# A nanobody interface on an HPt domain-containing protein

The target is an HPt (histidine phosphotransfer) domain-containing protein from an unclassified member of the Spirochaetota, and the sequence used may be a single domain of it. The site is largely helical, with hydrophobic Ile45, Phe88, Phe95 and Leu100 set among charged and polar residues such as Glu42, Lys48, Glu92, Arg93 and Gln96.

Target sequence: MKIEDYINRKALRERLEGDFNLFKELAQLFISDSPKLVSAVENAIGSKNSEKIGKTAHTIKGAIANFSAEKAYNAALDLEKIGKNSEFDKMERAFQSLQLEIENMREALKLLIEENNL

Starting nanobody: QVQLVESGGGLVQAGGSLRLSCAASGSTGIPNSMGWYRQAPGKERELVAAIFPRGVTYYADSVKGRFTISRDNAKNTVYLQMNSLKPEDTAVYYCNFIYIRRGGSRAVLDDYWGKGTPVTVSS

The predicted pose of the binder on its target:
Amino acid sequence: MKIEDYINRKALRERLEGDFNLFKELAQLFISDSPKLVSAVENAIGSKNSEKIGKTAHTIKGAIANFSAEKAYNAALDLEKIGKNSEFDKMERAFQSLQLEIENMREALKLLIEENNL
Amino acid sequence: QVQLVESGGGLVQAGGSLRLSCAASGSTGIPNSMGWYRQAPGKERELVAAIFPRGVTYYADSVKGRFTISRDNAKNTVYLQMNSLKPEDTAVYYCNFIYIRRGGSRAVLDDYWGKGTPVTVSS
Repeated sequence: MKIEDYINRKALRERLEGDFNLFKELAQLFISDSPKLVSAVENAIGSKNSEKIGKTAHTIKGAIANFSAEKAYNAALDLEKIGKNSEFDKMERAFQSLQLEIENMREALKLLIEENNL
Repeated sequence: QVQLVESGGGLVQAGGSLRLSCAASGSTGIPNSMGWYRQAPGKERELVAAIFPRGVTYYADSVKGRFTISRDNAKNTVYLQMNSLKPEDTAVYYCNFIYIRRGGSRAVLDDYWGKGTPVTVSS
């Protein structure tokens, strides 16, 4: 995996002011919590509740924003917009795109943690 | 290479039932999402039902309470039980399997569609 395909390392270092310990804490929290955040989106889609789809997508978008992960951020933003606009025919594919980008973001974060530096 | 084959379509009178099946050949593991879409002549393809990774189901409003999606992961097969059929359900029905696969160090999305099975509901 090329980490730079999923996380903008320069922007991440600037955002966290080079604080690797802060990065590691935030990254470990995201890795542990993201399955629950994804499940909340899935449940909102299953209930066909456009407001809840928008809110749950917004929440995971906010968590992603800490890491300069453009692909995952844009997938969450797209799903948020789809939910707010009640575009239910697009939900399945938008949700799968978000899951894909979250999985790749999680792996990139694990590799950055292993490098032990930003 | 995965190929999807739909079956169970046909001509049925309003109020009748049909059971669609879609089987994947080329054994590729358990999909992350299986869905049924339909396209009536002159209309856009629409999502009818989906089953998501944790088993959560989705139904379009037009079919809720009448259609049931189910899966048999051992057979790589998804089903659509269609009850109380209406003429407005007339369409070509397509199954869709979506896989998120780890190829080496990254995940990829593999998207497969069946060829479609026609359903005609006469009044």

Numbering is sequential along each chain and follows no antibody scheme. All structures and binding effects described here are computed, not measured. Mutations are always in the binder, and each mutant is compared with the working design, the best found up to that point.

## CDR1, CDR3 and the flanking contacts

If Asn32→Lys/Gly35→Leu/Ile100→Thr is engineered into the starting binder, the target is predicted to find it a far looser partner. Binder Asn32 and Gly35 only graze target Gln96 and Glu92, while Ile100 rests against target Gln99 and Leu100. The mutant has no reliable pose, so added bulk cannot be separated from lost hydrophobic surface.

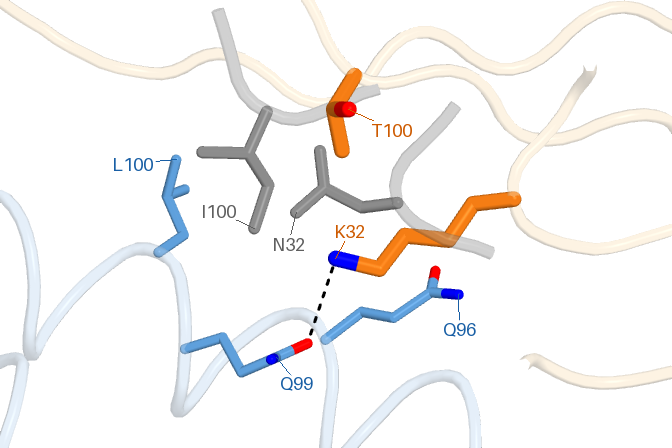
Ile100→Thr and Asn32→Lys near target Gln96, Gln99 and Leu100, with old side chains gray, new ones orange and target residues blue. In every panel, a dashed line is a polar contact in that particular model; the text follows the consensus of the predictions, so the two can differ.

With Ile98→Arg/Arg102→Ile/Ser105→Ala/Asp111→Pro, predicted affinity worsens sharply. The original side chains respectively contact target Gln96, pair with Glu107, hydrogen-bond to the Met1 backbone and pair with Arg93. No dependable complex emerges, plausibly because three polar partners disappear together and proline constrains the loop.

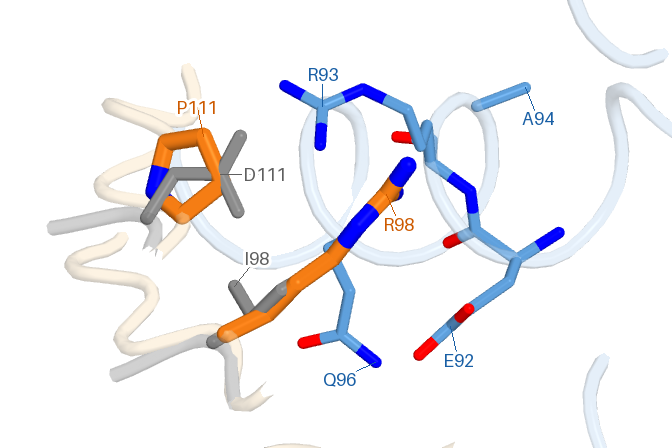
Ile98→Arg and Asp111→Pro, overlaid on the earlier pose beside target Glu92, Arg93 and Gln96.

Val56→Arg/Tyr58→Met/Arg102→Asn/Leu109→Tyr greatly weakens modelled binding. Val56 ordinarily lies against target Glu42, Tyr58 against target Lys48 and Phe88, and Leu109 against target Gln96, while Arg102 supplies a salt bridge. Both CDR2 and CDR3 are altered, and without a trustworthy pose no single mutation can be blamed.

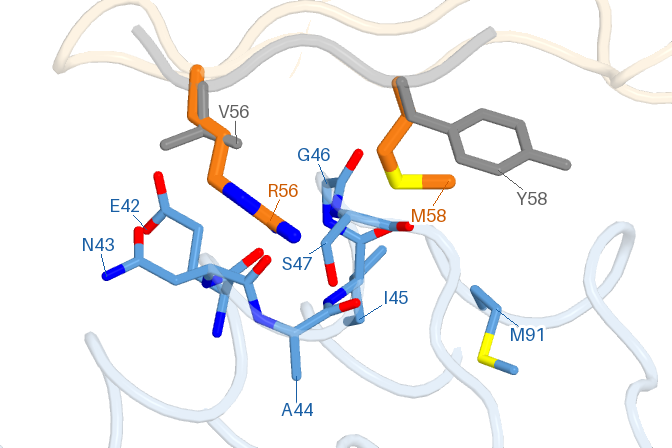
Tyr58→Met and Val56→Arg, overlaid on the earlier pose near target Glu42, Ile45 and Met91.

Asn32→Leu is predicted to strongly disfavor complex formation. The mutant cannot be placed with confidence, which the asparagine's slight contact with target Gln96 does not explain. A small polar residue may be needed to shape CDR1 or to suit the nearby glutamines, a reading also consistent with the earlier lysine mutant.

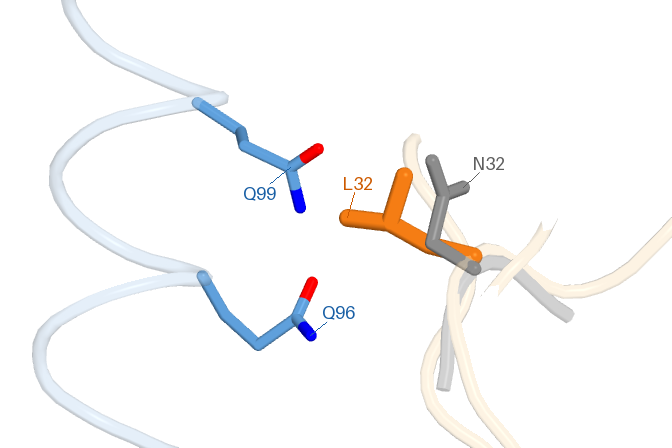
Asn32→Leu beside target Gln96 and Gln99.

## CDR2 and the surface from Glu42 to Phe88

With Val56→Tyr in the binder, the target is expected to find it a looser partner. Tyrosine keeps valine's contact with target Glu42, reaches Gly46 and hydrogen-bonds to Asn43. However, binder Tyr37 loses its hydrogen bond to target Glu92, Phe52 leaves target Phe95, and Arg54 no longer packs against target Ser39. The larger ring seems to gain local contacts by unseating others.

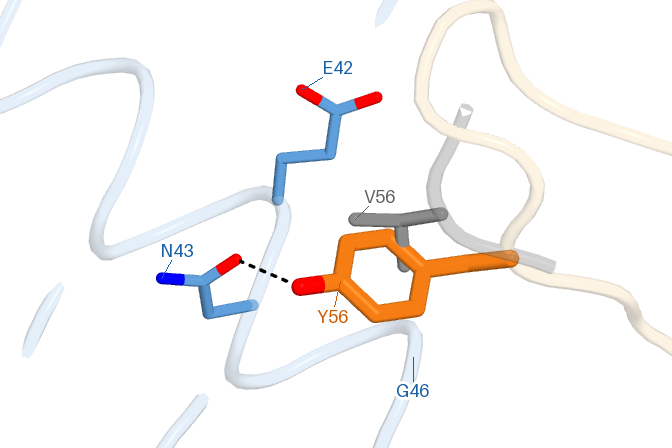
Val56→Tyr with target Glu42, Asn43 and Gly46.

For Tyr58→Leu, computed affinity improves. Tyrosine lies on target Lys48 and Phe88, whereas leucine meets Ile45, Lys48 and Glu92. Binder Asn96 gains a hydrogen bond to target Arg93, although Phe52 and Arg54 each give up a packing contact. A compact aliphatic side chain probably fits better beside target Ile45 than the ring does. This mutant becomes the working design.

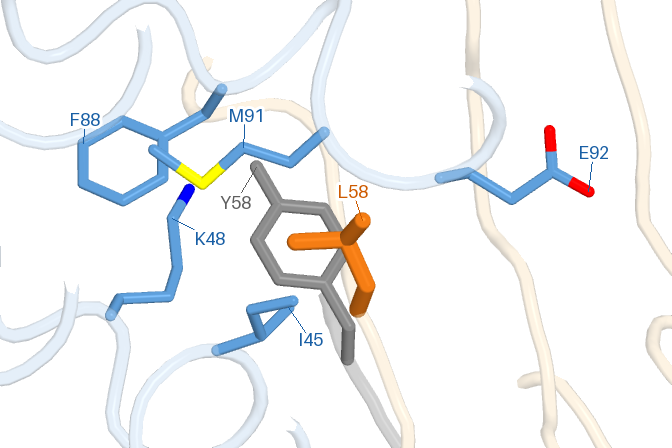
Tyr58→Leu among target Ile45, Lys48, Phe88, Met91 and Glu92.

## The polar center and the length of CDR3

Ser33→Phe/Leu109→Val/Asp111→Asn markedly weakens predicted binding. Binder Ser33 fits against target Glu92 and Gln96 and hydrogen-bonds to the former, which phenylalanine's ring cannot do. Valine shortens the side chain facing target Gln96, and asparagine removes the charge paired with target Arg93. No reliable pose remains to distinguish these effects.

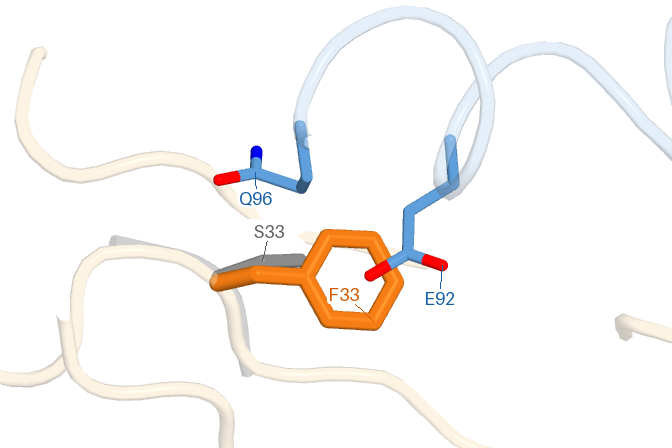
Ser33→Phe, overlaid on the earlier pose beside target Glu92 and Gln96.

Ser33→Leu/Arg102→Lys/Leu109→Ser likely disfavors complex formation, and heavily. Binder Leu33 retains the packing but not the hydrogen bond to target Glu92. Arg102 pairs with target Glu103 in the working design, whereas lysine finds no stable partner, and binder Arg54 also loses its salt bridge to target Glu42. Ser109 hydrogen-bonds to target Gln96 and touches target Leu100, apparently without compensating. Both Ser33 mutants suggest a need for a small hydrogen-bond donor, though neither isolates it.

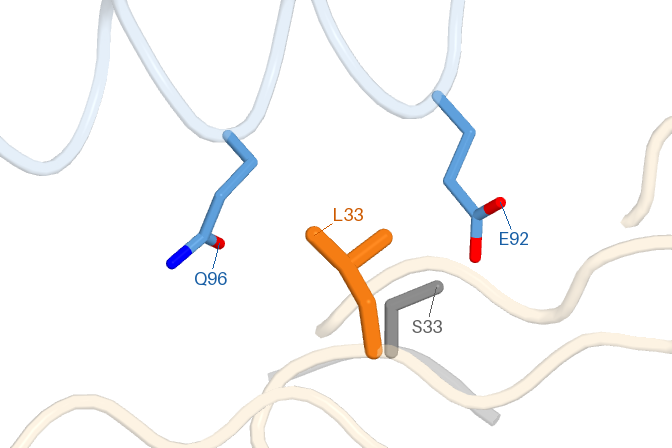
Ser33→Leu against target Glu92 and Gln96.

If Arg101→Leu/Arg106→Thr/Asp110→Glu is introduced, the target should find the binder a tighter partner, according to the prediction. Binder positions 101 and 110 make no lasting contact before or after, and 106 only brushes target Met1, Tyr6 and Asn104. Elsewhere, binder Asn32, Ser33 and the Leu47 backbone gain hydrogen bonds to target Gln99, Gln96 and Asp89 respectively, while a few other contacts lapse. The benefit may be indirect, through loop shape or reduced positive charge. All three mutations are carried forward.

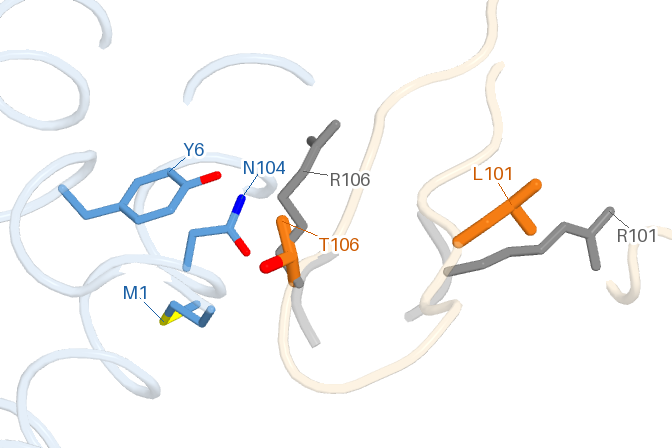
Arg106→Thr and Arg101→Leu, with target Met1, Tyr6 and Asn104.

With Thr57→Ile, modelled affinity is about maintained. Either side chain scarcely reaches target Gly46, so the extra hydrophobic surface has little to cover. Binder Asn32 gains packing against target Gln96, but the working design keeps threonine.

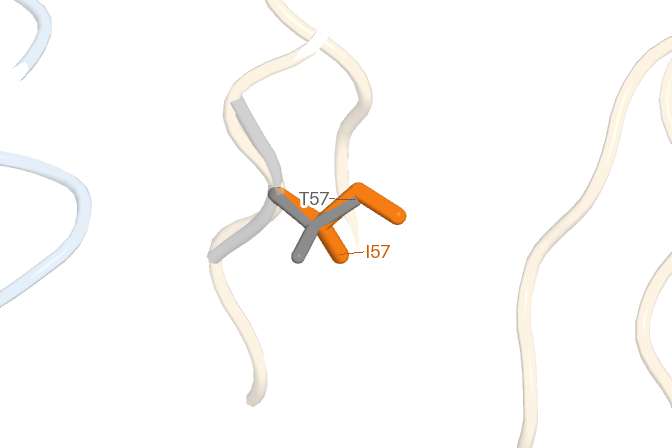
Thr57→Ile, with no target residue close enough to be drawn.

Asn96→Asp/Gly103→Tyr/Ser105→Thr/Asp111→Glu strengthens predicted binding. Thr105 preserves serine's hydrogen bond to the target Met1 backbone and its packing on target Glu107. Glu111 keeps the salt bridge to target Arg93, and binder position 103 stays out of steady contact. The contacts do not explain the gain, since binder Asp96 puts a like charge near target Glu92 and Asn32 loses its bond to target Gln99. All four mutations enter the working design.

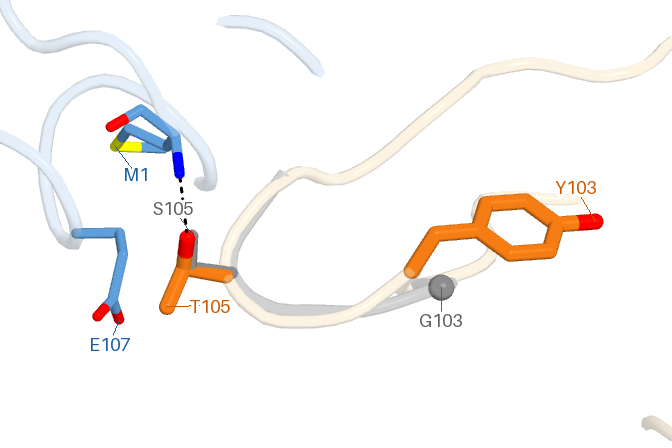
Ser105→Thr and Gly103→Tyr, with target Met1 and Glu107.

## Packing across CDR2 and CDR3

Val56→Pro/Leu58→Gly/Ile100→Val is expected to disfavor complex formation substantially. Proline retains the contact with target Glu42. Leu58, however, now covers target Ile45, Lys48, Phe88 and Met91, and glycine leaves only a trace of contact with Phe88. Valine at binder position 100 largely loses isoleucine's hold on target Gln99 and Leu100. Thinner packing at both patches is a likely cause, and binder Glu46 also ends up near the like-charged target Asp89.

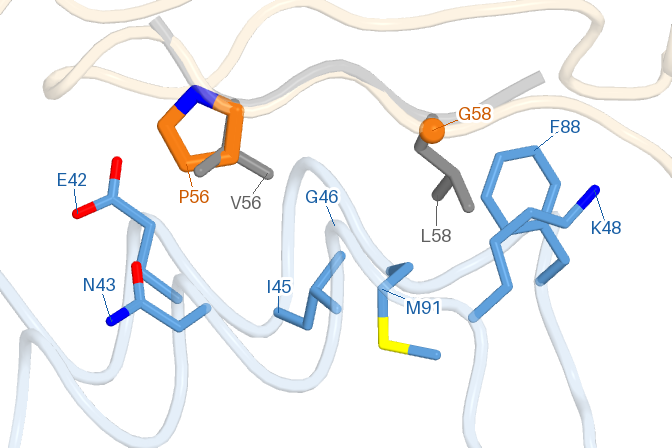
Leu58→Gly and Val56→Pro, with target Glu42, Ile45, Lys48, Phe88 and Met91.

If Ile100→Leu is made in the binder, the target is predicted to find it an essentially unchanged partner. Both isomers lie against target Gln99 and Leu100, suggesting that hydrophobic volume matters more here than branching. Isoleucine is retained.

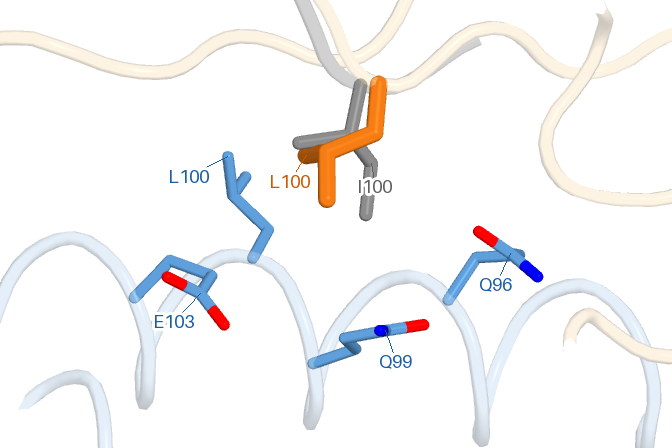
Binder Ile100→Leu beside target Gln96, Gln99, Leu100 and Glu103.

For Pro53→Leu/Asp96→Asn/Thr105→Ser/Thr106→Arg, computed affinity stays about level. Leucine gives up proline's packing on target Phe95 and only skims Glu42, while binder Asn96 replaces the like-charge approach to target Glu92 with a hydrogen bond. Binder positions 105 and 106 keep their contacts, and Arg54 trades some packing and a backbone hydrogen bond for a salt bridge to target Glu42. Gains and losses may cancel, and the working design stands.

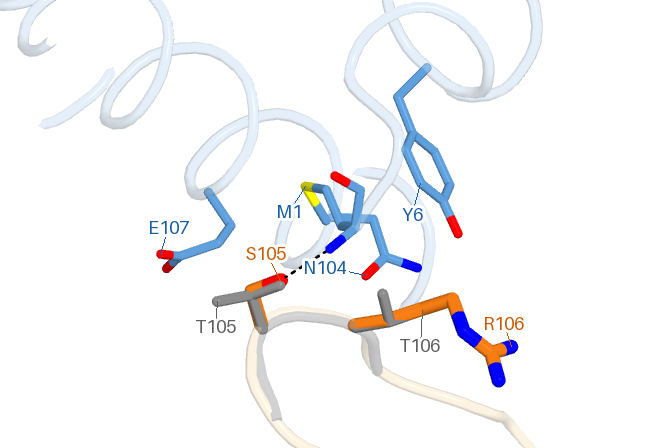
Thr105→Ser and Thr106→Arg, with target Met1, Tyr6, Asn104 and Glu107.

Leu58→Tyr/Ile98→Ser/Gly104→Ser/Thr106→Arg severely weakens modelled binding. Tyrosine keeps target Lys48 and Phe88 but loses Ile45 and Met91. Binder Ile98 spans target Glu92, Arg93 and Gln96, a surface that serine hardly reaches, and binder Ser33 and Ala50 also stop packing against Glu92. Binder positions 104 and 106 remain peripheral, so the changes at 58 and 98 are the likelier causes.

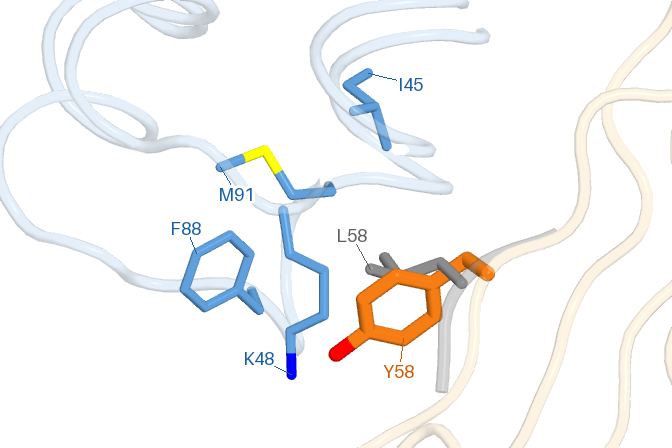
Leu58→Tyr among target Ile45, Lys48, Phe88 and Met91.

Pro53→Leu/Arg54→Asp/Ile98→Leu/Thr105→Asn likely makes complex formation far less favorable, and yields no credible pose. Arg54 normally lies along target Ser39 and Glu42 and hydrogen-bonds to Asn43, so aspartate would place a short acidic side chain near a glutamate. This reversal is a plausible cause, as Pro53→Leu was tolerated in another combination. Altered packing at binder position 98, or a disturbed bond from 105 to target Met1, could also contribute.

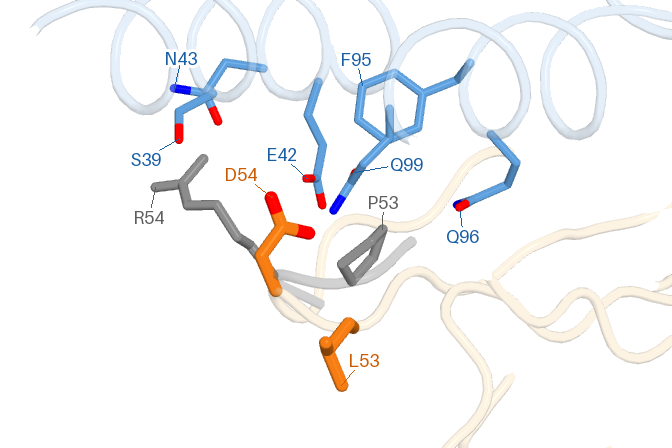
Arg54→Asp and Pro53→Leu, overlaid on the earlier pose near target Ser39, Glu42, Asn43 and Phe95.

## The assembled interface

The best design carries Tyr58→Leu/Asn96→Asp/Arg101→Leu/Gly103→Tyr/Ser105→Thr/Arg106→Thr/Asp110→Glu/Asp111→Glu. Its interface is modelled with confidence, and it is predicted to bind far better than the starting nanobody.

Final sequence: QVQLVESGGGLVQAGGSLRLSCAASGSTGIPNSMGWYRQAPGKERELVAAIFPRGVTLYADSVKGRFTISRDNAKNTVYLQMNSLKPEDTAVYYCDFIYILRYGTTAVLEEYWGKGTPVTVSS

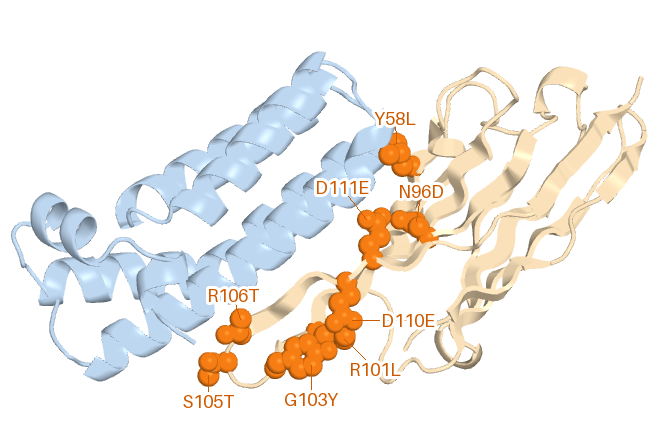
The final complex, with the target pale blue, the binder pale orange and side chains that differ from the start as orange spheres.

The predictions favor a binder that covers two hydrophobic patches on either side of a polar center. At the first, binder Leu58 meets target Ile45, Phe88 and Met91, with Phe52 alongside on target Ile45 and Phe95. Only the leucine's advantage is isolated by a single mutation. At the second, target Gln99 and Leu100 accept either isoleucine or leucine at binder position 100.

In the center, target Glu92 takes hydrogen bonds from binder Ser33 and Tyr37, with Ile98 packed beside it and a small polar Asn32 near target Gln96. Around the rim, the favored design places Arg54 by target Glu42, Asp61 by Lys48, Arg102 by Glu103 and an acidic residue 111 by Arg93. A hydroxyl at binder position 105 serves the target Met1 backbone.

The predictions argue most directly against leucine at binder position 32 and tyrosine at 56 or 58. On the less certain evidence of combined mutants, they also discourage bulk at 33, smaller side chains at 58, 98 and 100, and the loss or reversal of charges at the rim.